# Side-chain preferences of a minibinder against biotin carboxyl carrier protein

The target is the biotin carboxyl carrier protein of acetyl-CoA carboxylase from Bacillota: MDTKEILEIMDLFAERRLTKLTVKEGEFFLKLEKQAPVVSSGTRSDLSQEFLGSEDVNELKPNGQANEVLPEEEEGFLVKSPLVGIYYEAPSPESDPFVAVGDRVKKGQTLCIIEAMKMINEIKAPVAGVVQKIHFKNQDLVQYDDAIMEIKEDV

The starting design is a helical minibinder of 76 residues: SHNKTMAELEESYLAMNLEFNAFYKMRLREFIREQGRPPKDARDLFLRVEDEFMRLNKAEYDELMREMDEVRRAAQ

Here is the predicted structure of the unmutated complex.
């Protein structure tokens, strides 16, 4: 594993809410763990001025349009794949899909299966809500961190 | 002792899958470099690389499966 690949993995780890990640390649071994929620004490100092003082820039501040701040209320909770494998919508080819767009699901309800390394991995709903979109078709390859579905979380 | 939790073992499985993902990406890049094109049957390449990874990691994989089985039996 070279340095560039390690950096990519670290970026993915930080971006994907993982708490632990282990990579082993031959004799090389890398384990990443999210510390207790004691975020670095540097968070307090991010209120320190100069952090912002980097930009007396013109209109960066009013630039909300490029950001669609509203997407956080985007309602959709993205169900992301925790592994690489093959997506299956149903427990067998003869079975009805676990869920369809418009279905209500409960936290812990099976949404789909990802088969990897000869194991069946049930992907469960992380929140209760209504399935808004399904991004994969039966037997598609799914990559790590791909968004599989969107769930509008219940209030 | 056999006091590993299923959650800890599942984390180990996911970690192995991430190792496989890195391995697969490496093999895919090699394929594209050598052939000058992406694979025509991406699923076939994926499964062949998976088989290779499983053979290379058989001892670790078998141990993980054995540990999971032990935890399941102990939870009876």
């Amino acid at each position: 594993m070279d340095t560039k690949e390690i950096l990519e993995i670290m970026d993915l780890f930080a971006e994907r809410r993982l708490t632990k990640l282990t990579v082993k390649e031959g004799e090389f071994f890398l384990k990443l763990e999210k510390q207790a929620p004691v975020v670095s004490s540097g968070t307090r100092s991010d209120l320190s001025q100069e952090f912002l003082g980097s930009e007396d820039v013109n209109e960066l501040k009013p630039n909300g349009q490029a950001n669609e701040v509203l997407p956080e209320e985007e309602e959709g909770f993205l169900v992301k794949s925790p592994l690489v494998g093959i997506y299956y919508e149903a427990p067998s080819p003869e079975s009805d899909p676990f869920v369809a767009v418009g279905d209500r699901v409960k936290k812990g309800q099976t949404l789909c299966i990802i088969e990897a390394m000869k194991m069946i991995n049930e992907i469960k709903a992380p929140v209760a809500g209504v399935v808004q979109k399904i991004h994969f078709k039966n037997q598609d390859l799914v990559q790590y961190d791909d968004a599989i579905m969107e769930i509008k979380e219940d209030v | 002792s056999h006091n590993k939790t299923m959650a800890e073992l599942e984390e180990s499985y996911l970690a192995m899958n991430l190792e496989f993902n890195a391995f697969y990406k490496m093999r895919l890049r090699e394929f594209i470099r050598e052939q000058g094109r992406p694979p025509k049957d991406a699923r076939d390449l994926f499964l062949r690389v998976e088989d290779e990874f499983m053979r290379l990691n058989k001892a670790e994989y078998d141990e993980l499966m054995r540990e999971m089985d032990e935890v399941r039996r102990a939870a009876q």

The site comprises the target's loop residues Leu83, Val84, Met117, Lys118 and Tyr144, together with strand residues including Gly85, Ile86, Met119 and Leu141. Side chains from the binder's first and second helices gather around Met117, while the second helix also covers the patch around Ile86. Everything said here about structures and binding rests on computational prediction rather than measurement.

Each variant is compared with the parent, the best design up to that point, and its mutation is carried forward only if it improves on that parent. Mutated positions always belong to the binder.

## 1. Valine in place of Arg43

Arg43, on the second helix, rests against target Ile86 and forms a hydrogen bond with target Gln139. When it comes to valine at this position, predicted binding stays where it was. The short side chain only grazes target Ile86, Gln139 and Leu141, which suggests that the arginine's contacts bring little net benefit.

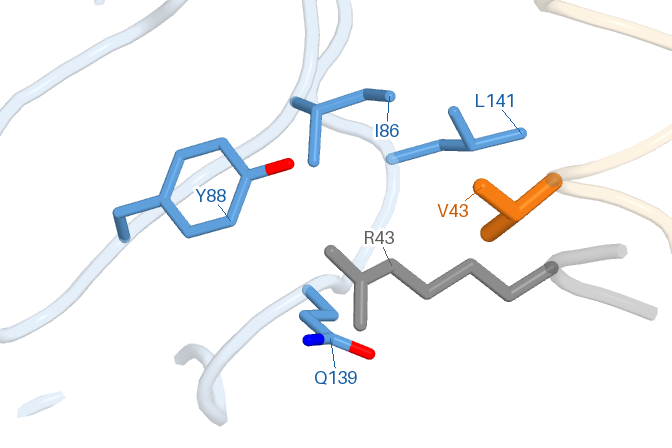
Valine (orange) in place of Arg43 (gray), with target Ile86, Tyr88, Gln139 and Leu141 in blue. Only one of the repeated predictions is pictured each time, with dashes for its possible hydrogen bonds; some don't hold up in repeat predictions, and the text doesn't count them.

## 2. Tryptophan in place of Glu60

Glu60, also on the second helix, has no lasting contact with the target. In summary, tryptophan here is predicted to be a neutral change. The binder shifts its pose, but the indole ring finds no steady partner, and added hydrophobic surface is unlikely to help unless it is buried.

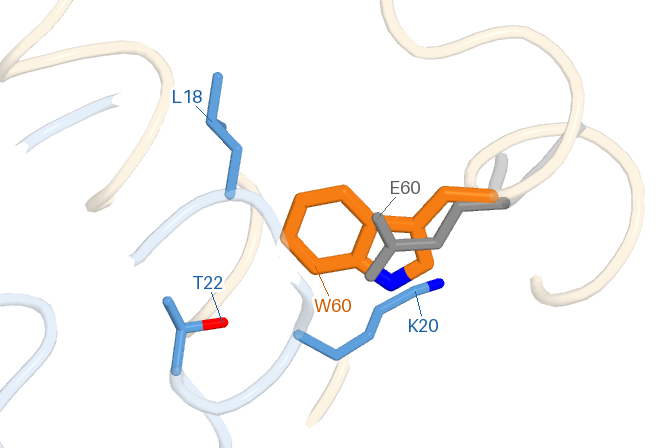
Tryptophan in place of Glu60, with the parent overlaid on the new pose and target Leu18, Lys20 and Thr22 drawn.

## 3. Serine in place of Ala15

Ala15 lies on the first helix and does not engage the target. In silico, serine in its place should not alter affinity. Although the pose moves, the added hydroxyl gains no stable contact, so this small rise in polarity probably goes unfelt at the interface.

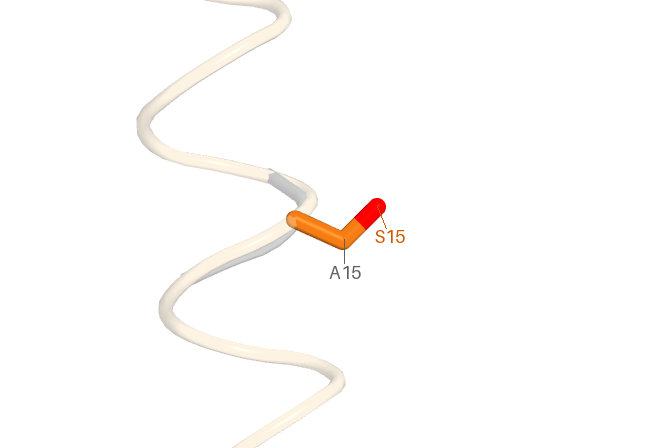
Serine in place of Ala15, with the parent overlaid on the new pose and no target residue close enough to draw.

## 4. Leucine in place of Glu50

Glu50, on the second helix, lies against target Met117 and hydrogen-bonds to its backbone. Where leucine replaces it, the computed affinity is preserved. Leucine still meets Met117 but cannot form the hydrogen bond. In the altered pose, binder Phe20 leaves Met117, and binder Arg43 and Phe46 leave target Ile86. The lower cost of burying an uncharged side chain may offset these losses.

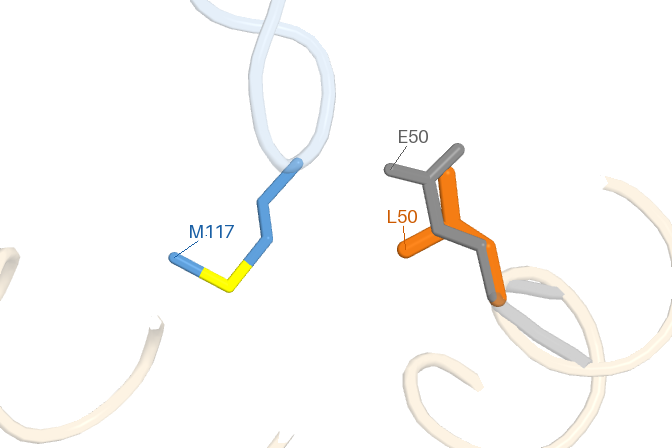
Leucine in place of Glu50 beside target Met117, with the parent overlaid on the new pose.

## 5. Threonine in place of Leu14

Leu14, on the first helix, brushes target Pro82 and Leu83. After the mutation to threonine, the binder is expected to hold the target about as tightly as the parent does. Threonine touches the same residues just as lightly, while the pose adjusts and binder Phe20 loses contact with target Met117. So marginal a position apparently accepts either side chain.

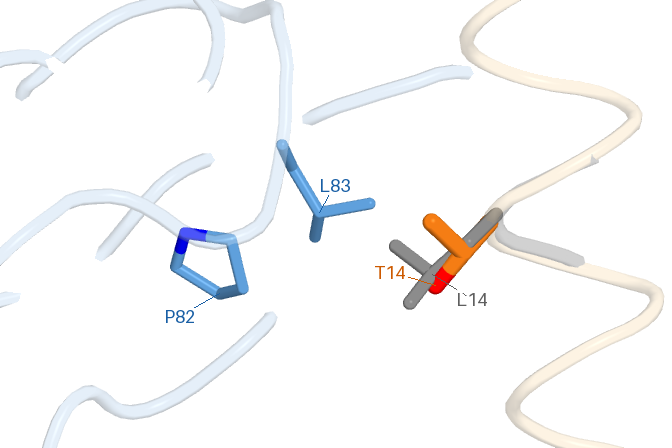
Threonine in place of Leu14 near target Pro82 and Leu83, with the parent overlaid on the new pose.

## 6. Glutamine in place of Asn21

Asn21, on the first helix, sits against target Val84. With glutamine at this position, predicted binding gets better, and the variant becomes the parent. In a shifted pose, glutamine keeps the Val84 contact and adds a hydrogen bond to target Gln143. Its extra methylene may let the polar end fit this edge of the site more comfortably, although the gain need not come from the bond itself.

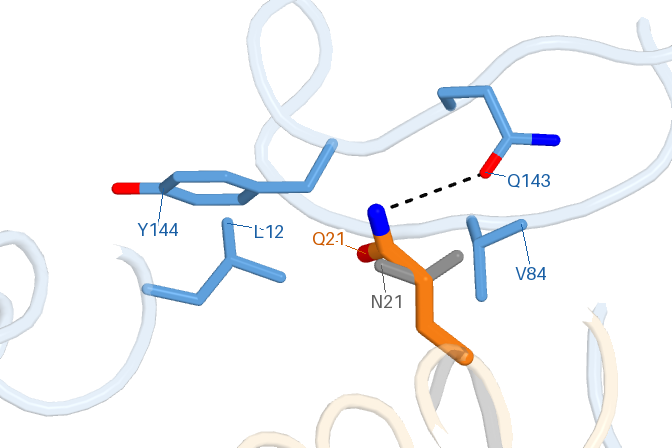
Glutamine in place of Asn21, with the parent overlaid on the new pose and target Leu12, Val84, Gln143 and Tyr144 drawn.

## 7. Lysine in place of Arg27

Arg27, on the first helix, has no persistent partner on the target. The mutation to lysine amounts to a neutral change in predicted binding. Lysine keeps the positive charge and likewise stays free of the target. A change of pose brings binder Leu47 against target Ile86, apparently with little effect.

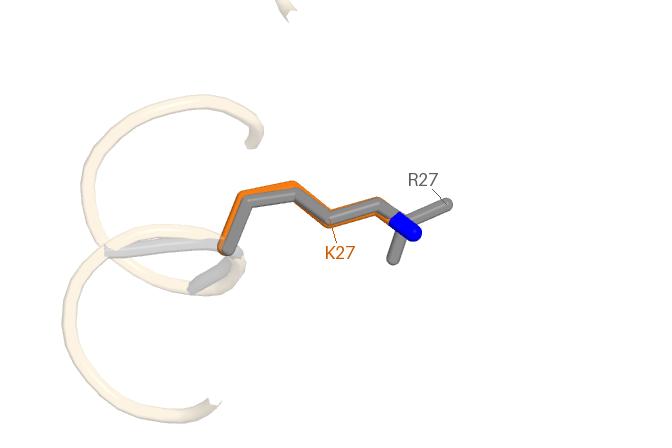
Lysine in place of Arg27, with the parent overlaid on the new pose and no target residue within drawing range.

## 8. Serine in place of Leu18

Leu18, on the first helix, touches target Tyr144 in the starting design but has no steady contact in the current parent. By computation, serine here should leave affinity unchanged. Serine also makes no firm contact, and the binder resettles with its Leu14 against target Leu83. The large side chain at position 18 therefore seems dispensable.

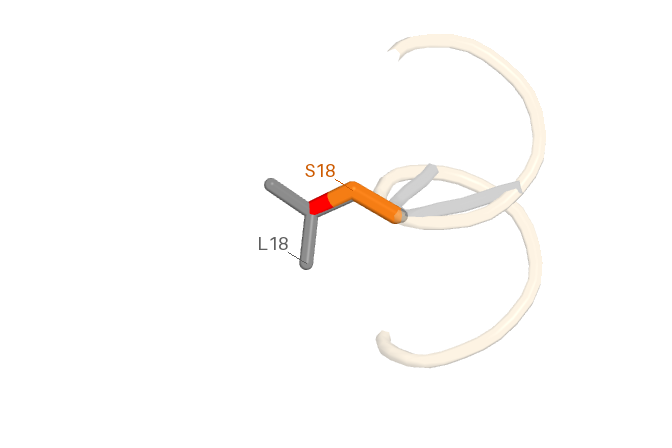
Serine in place of Leu18, with the parent overlaid on the new pose and no target residue near enough to show.

## 9. Histidine in place of Gln21

The parent's Gln21 contacts target Val84 and hydrogen-bonds to target Gln143. Where histidine is introduced, modelled affinity is maintained, so glutamine stays. Histidine retains the Val84 contact without the bond to Gln143, while binder Arg43 gains a hydrogen bond to the backbone of target Gln139. That bond may compensate, or what counts at position 21 may be a polar side chain somewhat larger than asparagine.

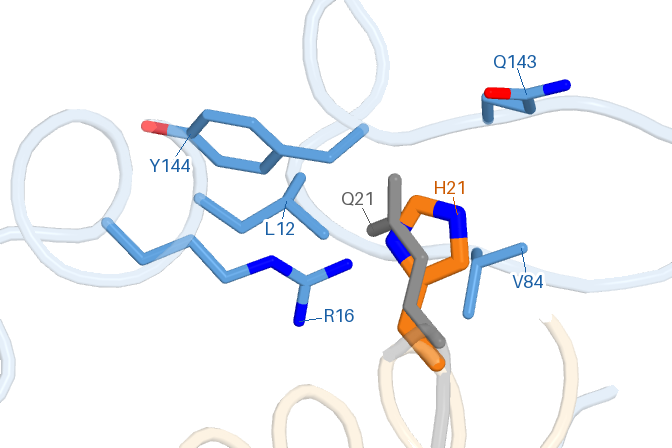
Histidine in place of Gln21, with target Leu12, Arg16, Val84, Gln143 and Tyr144.

## 10. Arginine in place of Phe46

Phe46, on the second helix, spreads its ring over target Val84, Gly85, Ile86 and Leu141. After the mutation to arginine, the binder is predicted to hold the target far more loosely than the parent does. Arginine reaches only Gly85 and Leu141. As the pose shifts, binder Phe20 also parts from target Met117, and binder Met54 from target Lys118. A flexible, charged side chain probably covers this nonpolar patch poorly and is costly to withdraw from water.

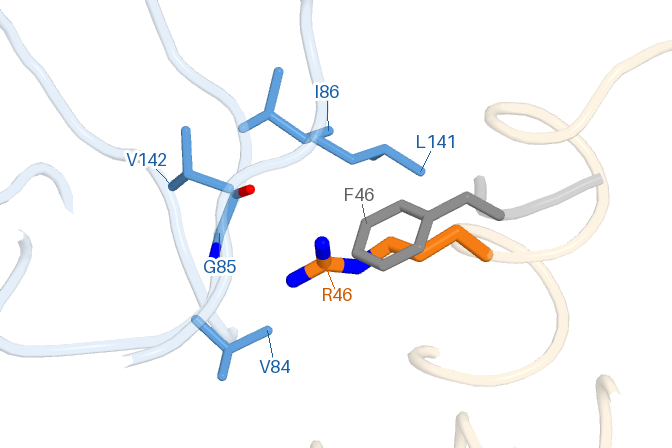
Arginine in place of Phe46, with target Val84, Gly85, Ile86, Leu141 and Val142.

## 11. Leucine in place of Phe23

Phe23, on the first helix, makes no sustained contact with the target. As for leucine at this position, predicted binding remains level with the parent's. Leucine does not engage the target either, suggesting that the interface has no need of an aromatic ring here.

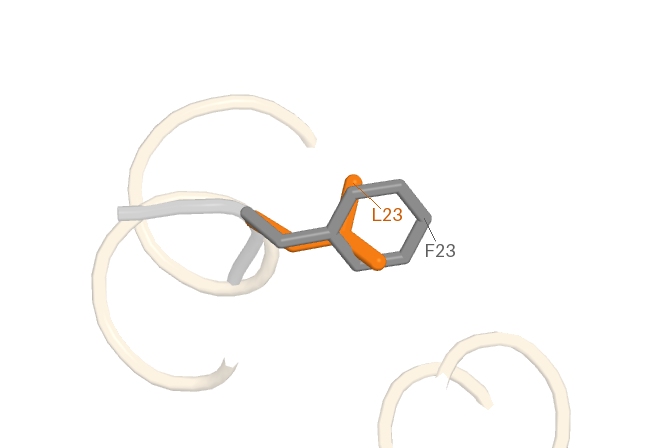
Leucine in place of Phe23, with the parent overlaid on the new pose and no target residue close enough to draw.

## 12. Arginine in place of Met26

Met26, further along the first helix, also lacks a steady target contact in the parent. On balance, arginine here is a neutral change in computed affinity. The pose moves and binder Leu14 meets target Leu83, but arginine acquires no regular partner. Its charge can presumably remain in water, unlike a charge at position 46.

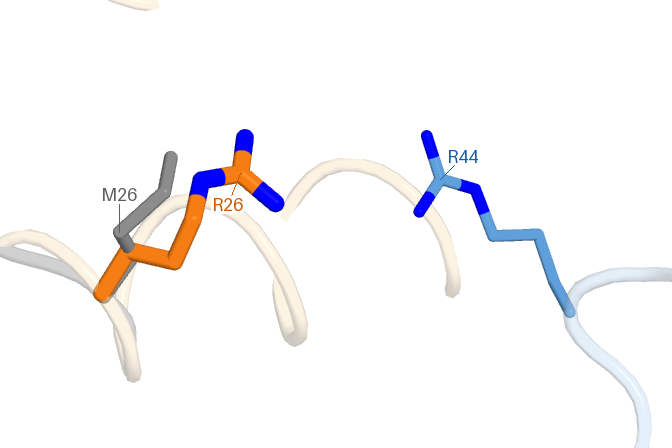
Arginine in place of Met26, with the parent overlaid on the new pose and target Arg44 drawn.

## 13. Leucine in place of Met54

Met54, on the second helix, lies against target Met117 and Lys118. In silico, leucine in its place should raise affinity, and this mutation joins Gln21 in the parent. Leucine keeps the same partners, while a shift in pose brings binder Leu14, Arg29 and Leu47 against target Leu83, Glu8 and Ile86, respectively. The branched, less flexible side chain may seat the binder more snugly on the loop, allowing other parts of the interface to close.

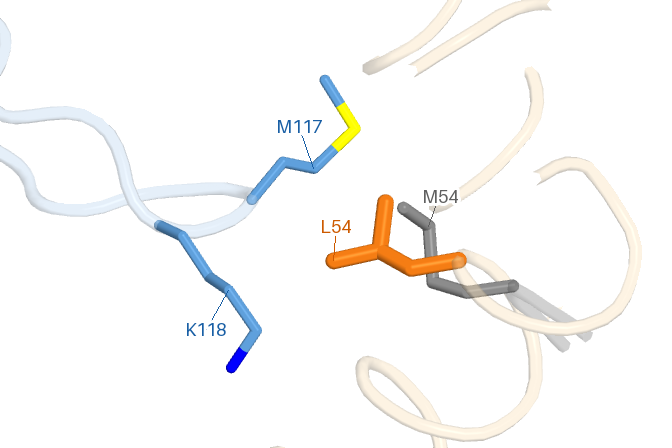
Leucine in place of Met54, with target Met117 and Lys118.

## 14. Leucine in place of Phe20

In the current parent, Phe20 on the first helix touches target Val84 and Met117. Where leucine is substituted, predicted affinity climbs, and the variant becomes the parent. Leucine holds the same contacts. Elsewhere, binder Tyr24 comes to rest on target Leu141, and binder Glu50 no longer packs against Met117. A smaller aliphatic side chain plausibly fits between the target's loops better than a rigid ring.

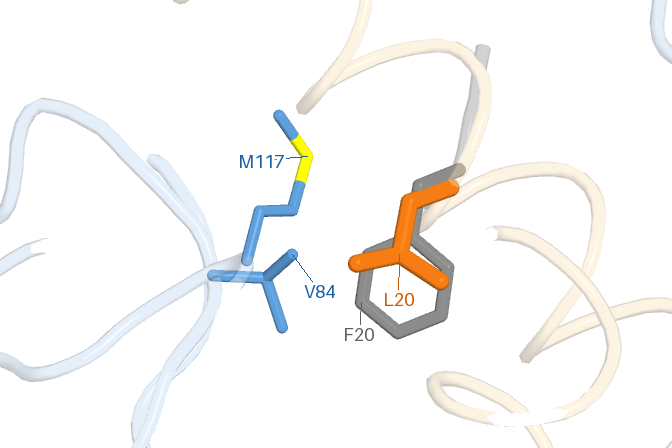
Leucine in place of Phe20 beside target Val84 and Met117, with the previous parent overlaid on the new pose.

## 15. Tyrosine in place of Arg29

Arg29, on the first helix, now only skims target Glu8. After the mutation to tyrosine, the binder is expected to grip the target about as firmly as the parent does. The pose changes, and tyrosine instead grazes target Phe51. One glancing contact replaces another, and probably neither contributes much.

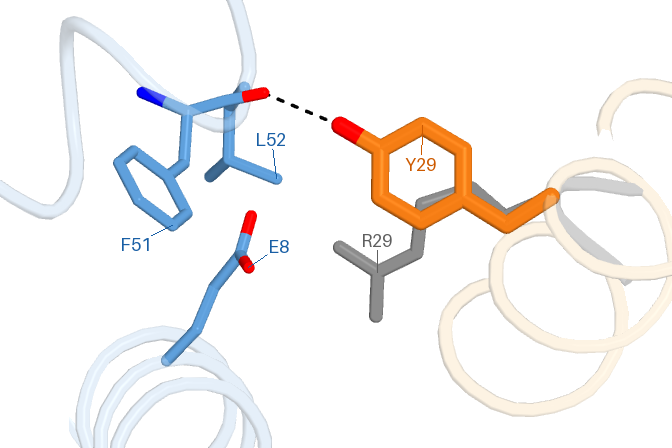
Tyrosine in place of Arg29, with the parent overlaid on the new pose and target Glu8, Phe51 and Leu52 drawn.

## 16. Tyrosine in place of Arg33

Arg33, on the first helix, puts its positive charge near that of target Lys4. When it comes to tyrosine here, predicted binding is unchanged. Tyrosine removes the pairing of like charges but forms no steady contact. Any repulsion is probably weak, perhaps because water screens it.

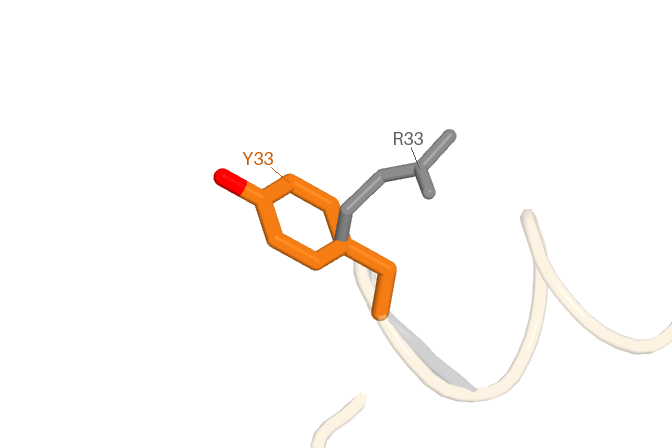
Tyrosine in place of Arg33, with the parent overlaid on the new pose and no target residue near enough to show.

## The best design and what the target favors

The best design carries leucine in place of Phe20, glutamine in place of Asn21 and leucine in place of Met54: SHNKTMAELEESYLAMNLELQAFYKMRLREFIREQGRPPKDARDLFLRVEDEFLRLNKAEYDELMREMDEVRRAAQ

Its predicted binding is far better than that of the starting design, and its interface is modelled with confidence.

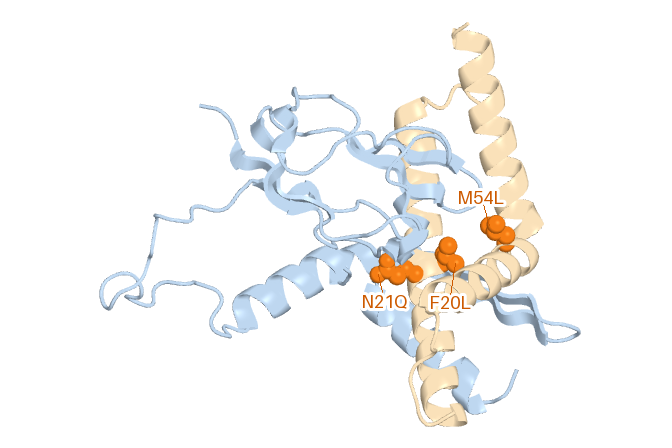
The whole final complex, with the target pale blue, the binder pale orange and the side chains that differ from the start as orange spheres.

The predictions favor well-fitted nonpolar side chains at the center of the site. Phenylalanine at binder position 46 covers target Val84, Gly85, Ile86 and Leu141. Around target Met117, leucine is preferred to phenylalanine at position 20 and to methionine at position 54. At position 21, glutamine is preferred to asparagine, and histidine does about as well as glutamine. In the final model, Gln21 hydrogen-bonds to the backbone of target Tyr144, so its polar partner varies while its contact with Val84 persists.

The final interface also includes hydrogen bonds from binder Tyr13 to target Asn121 and the Ala116 backbone, from binder Asn17 to the target's Val84 backbone, and from binder Glu50 and Tyr61 to the target's Met117 backbone. Binder Met16 lies against Met117, and binder Met65 and Met68 against target Met119. Of these binder residues only Glu50 is varied, and it tolerates leucine, so the needs of the others remain untested.

The mutations tried at position 43 and at positions with little or no target contact make no clear difference. The predictions thus favor refining side-chain shape around target Val84 and Met117, and avoiding a charged residue such as arginine at binder position 46.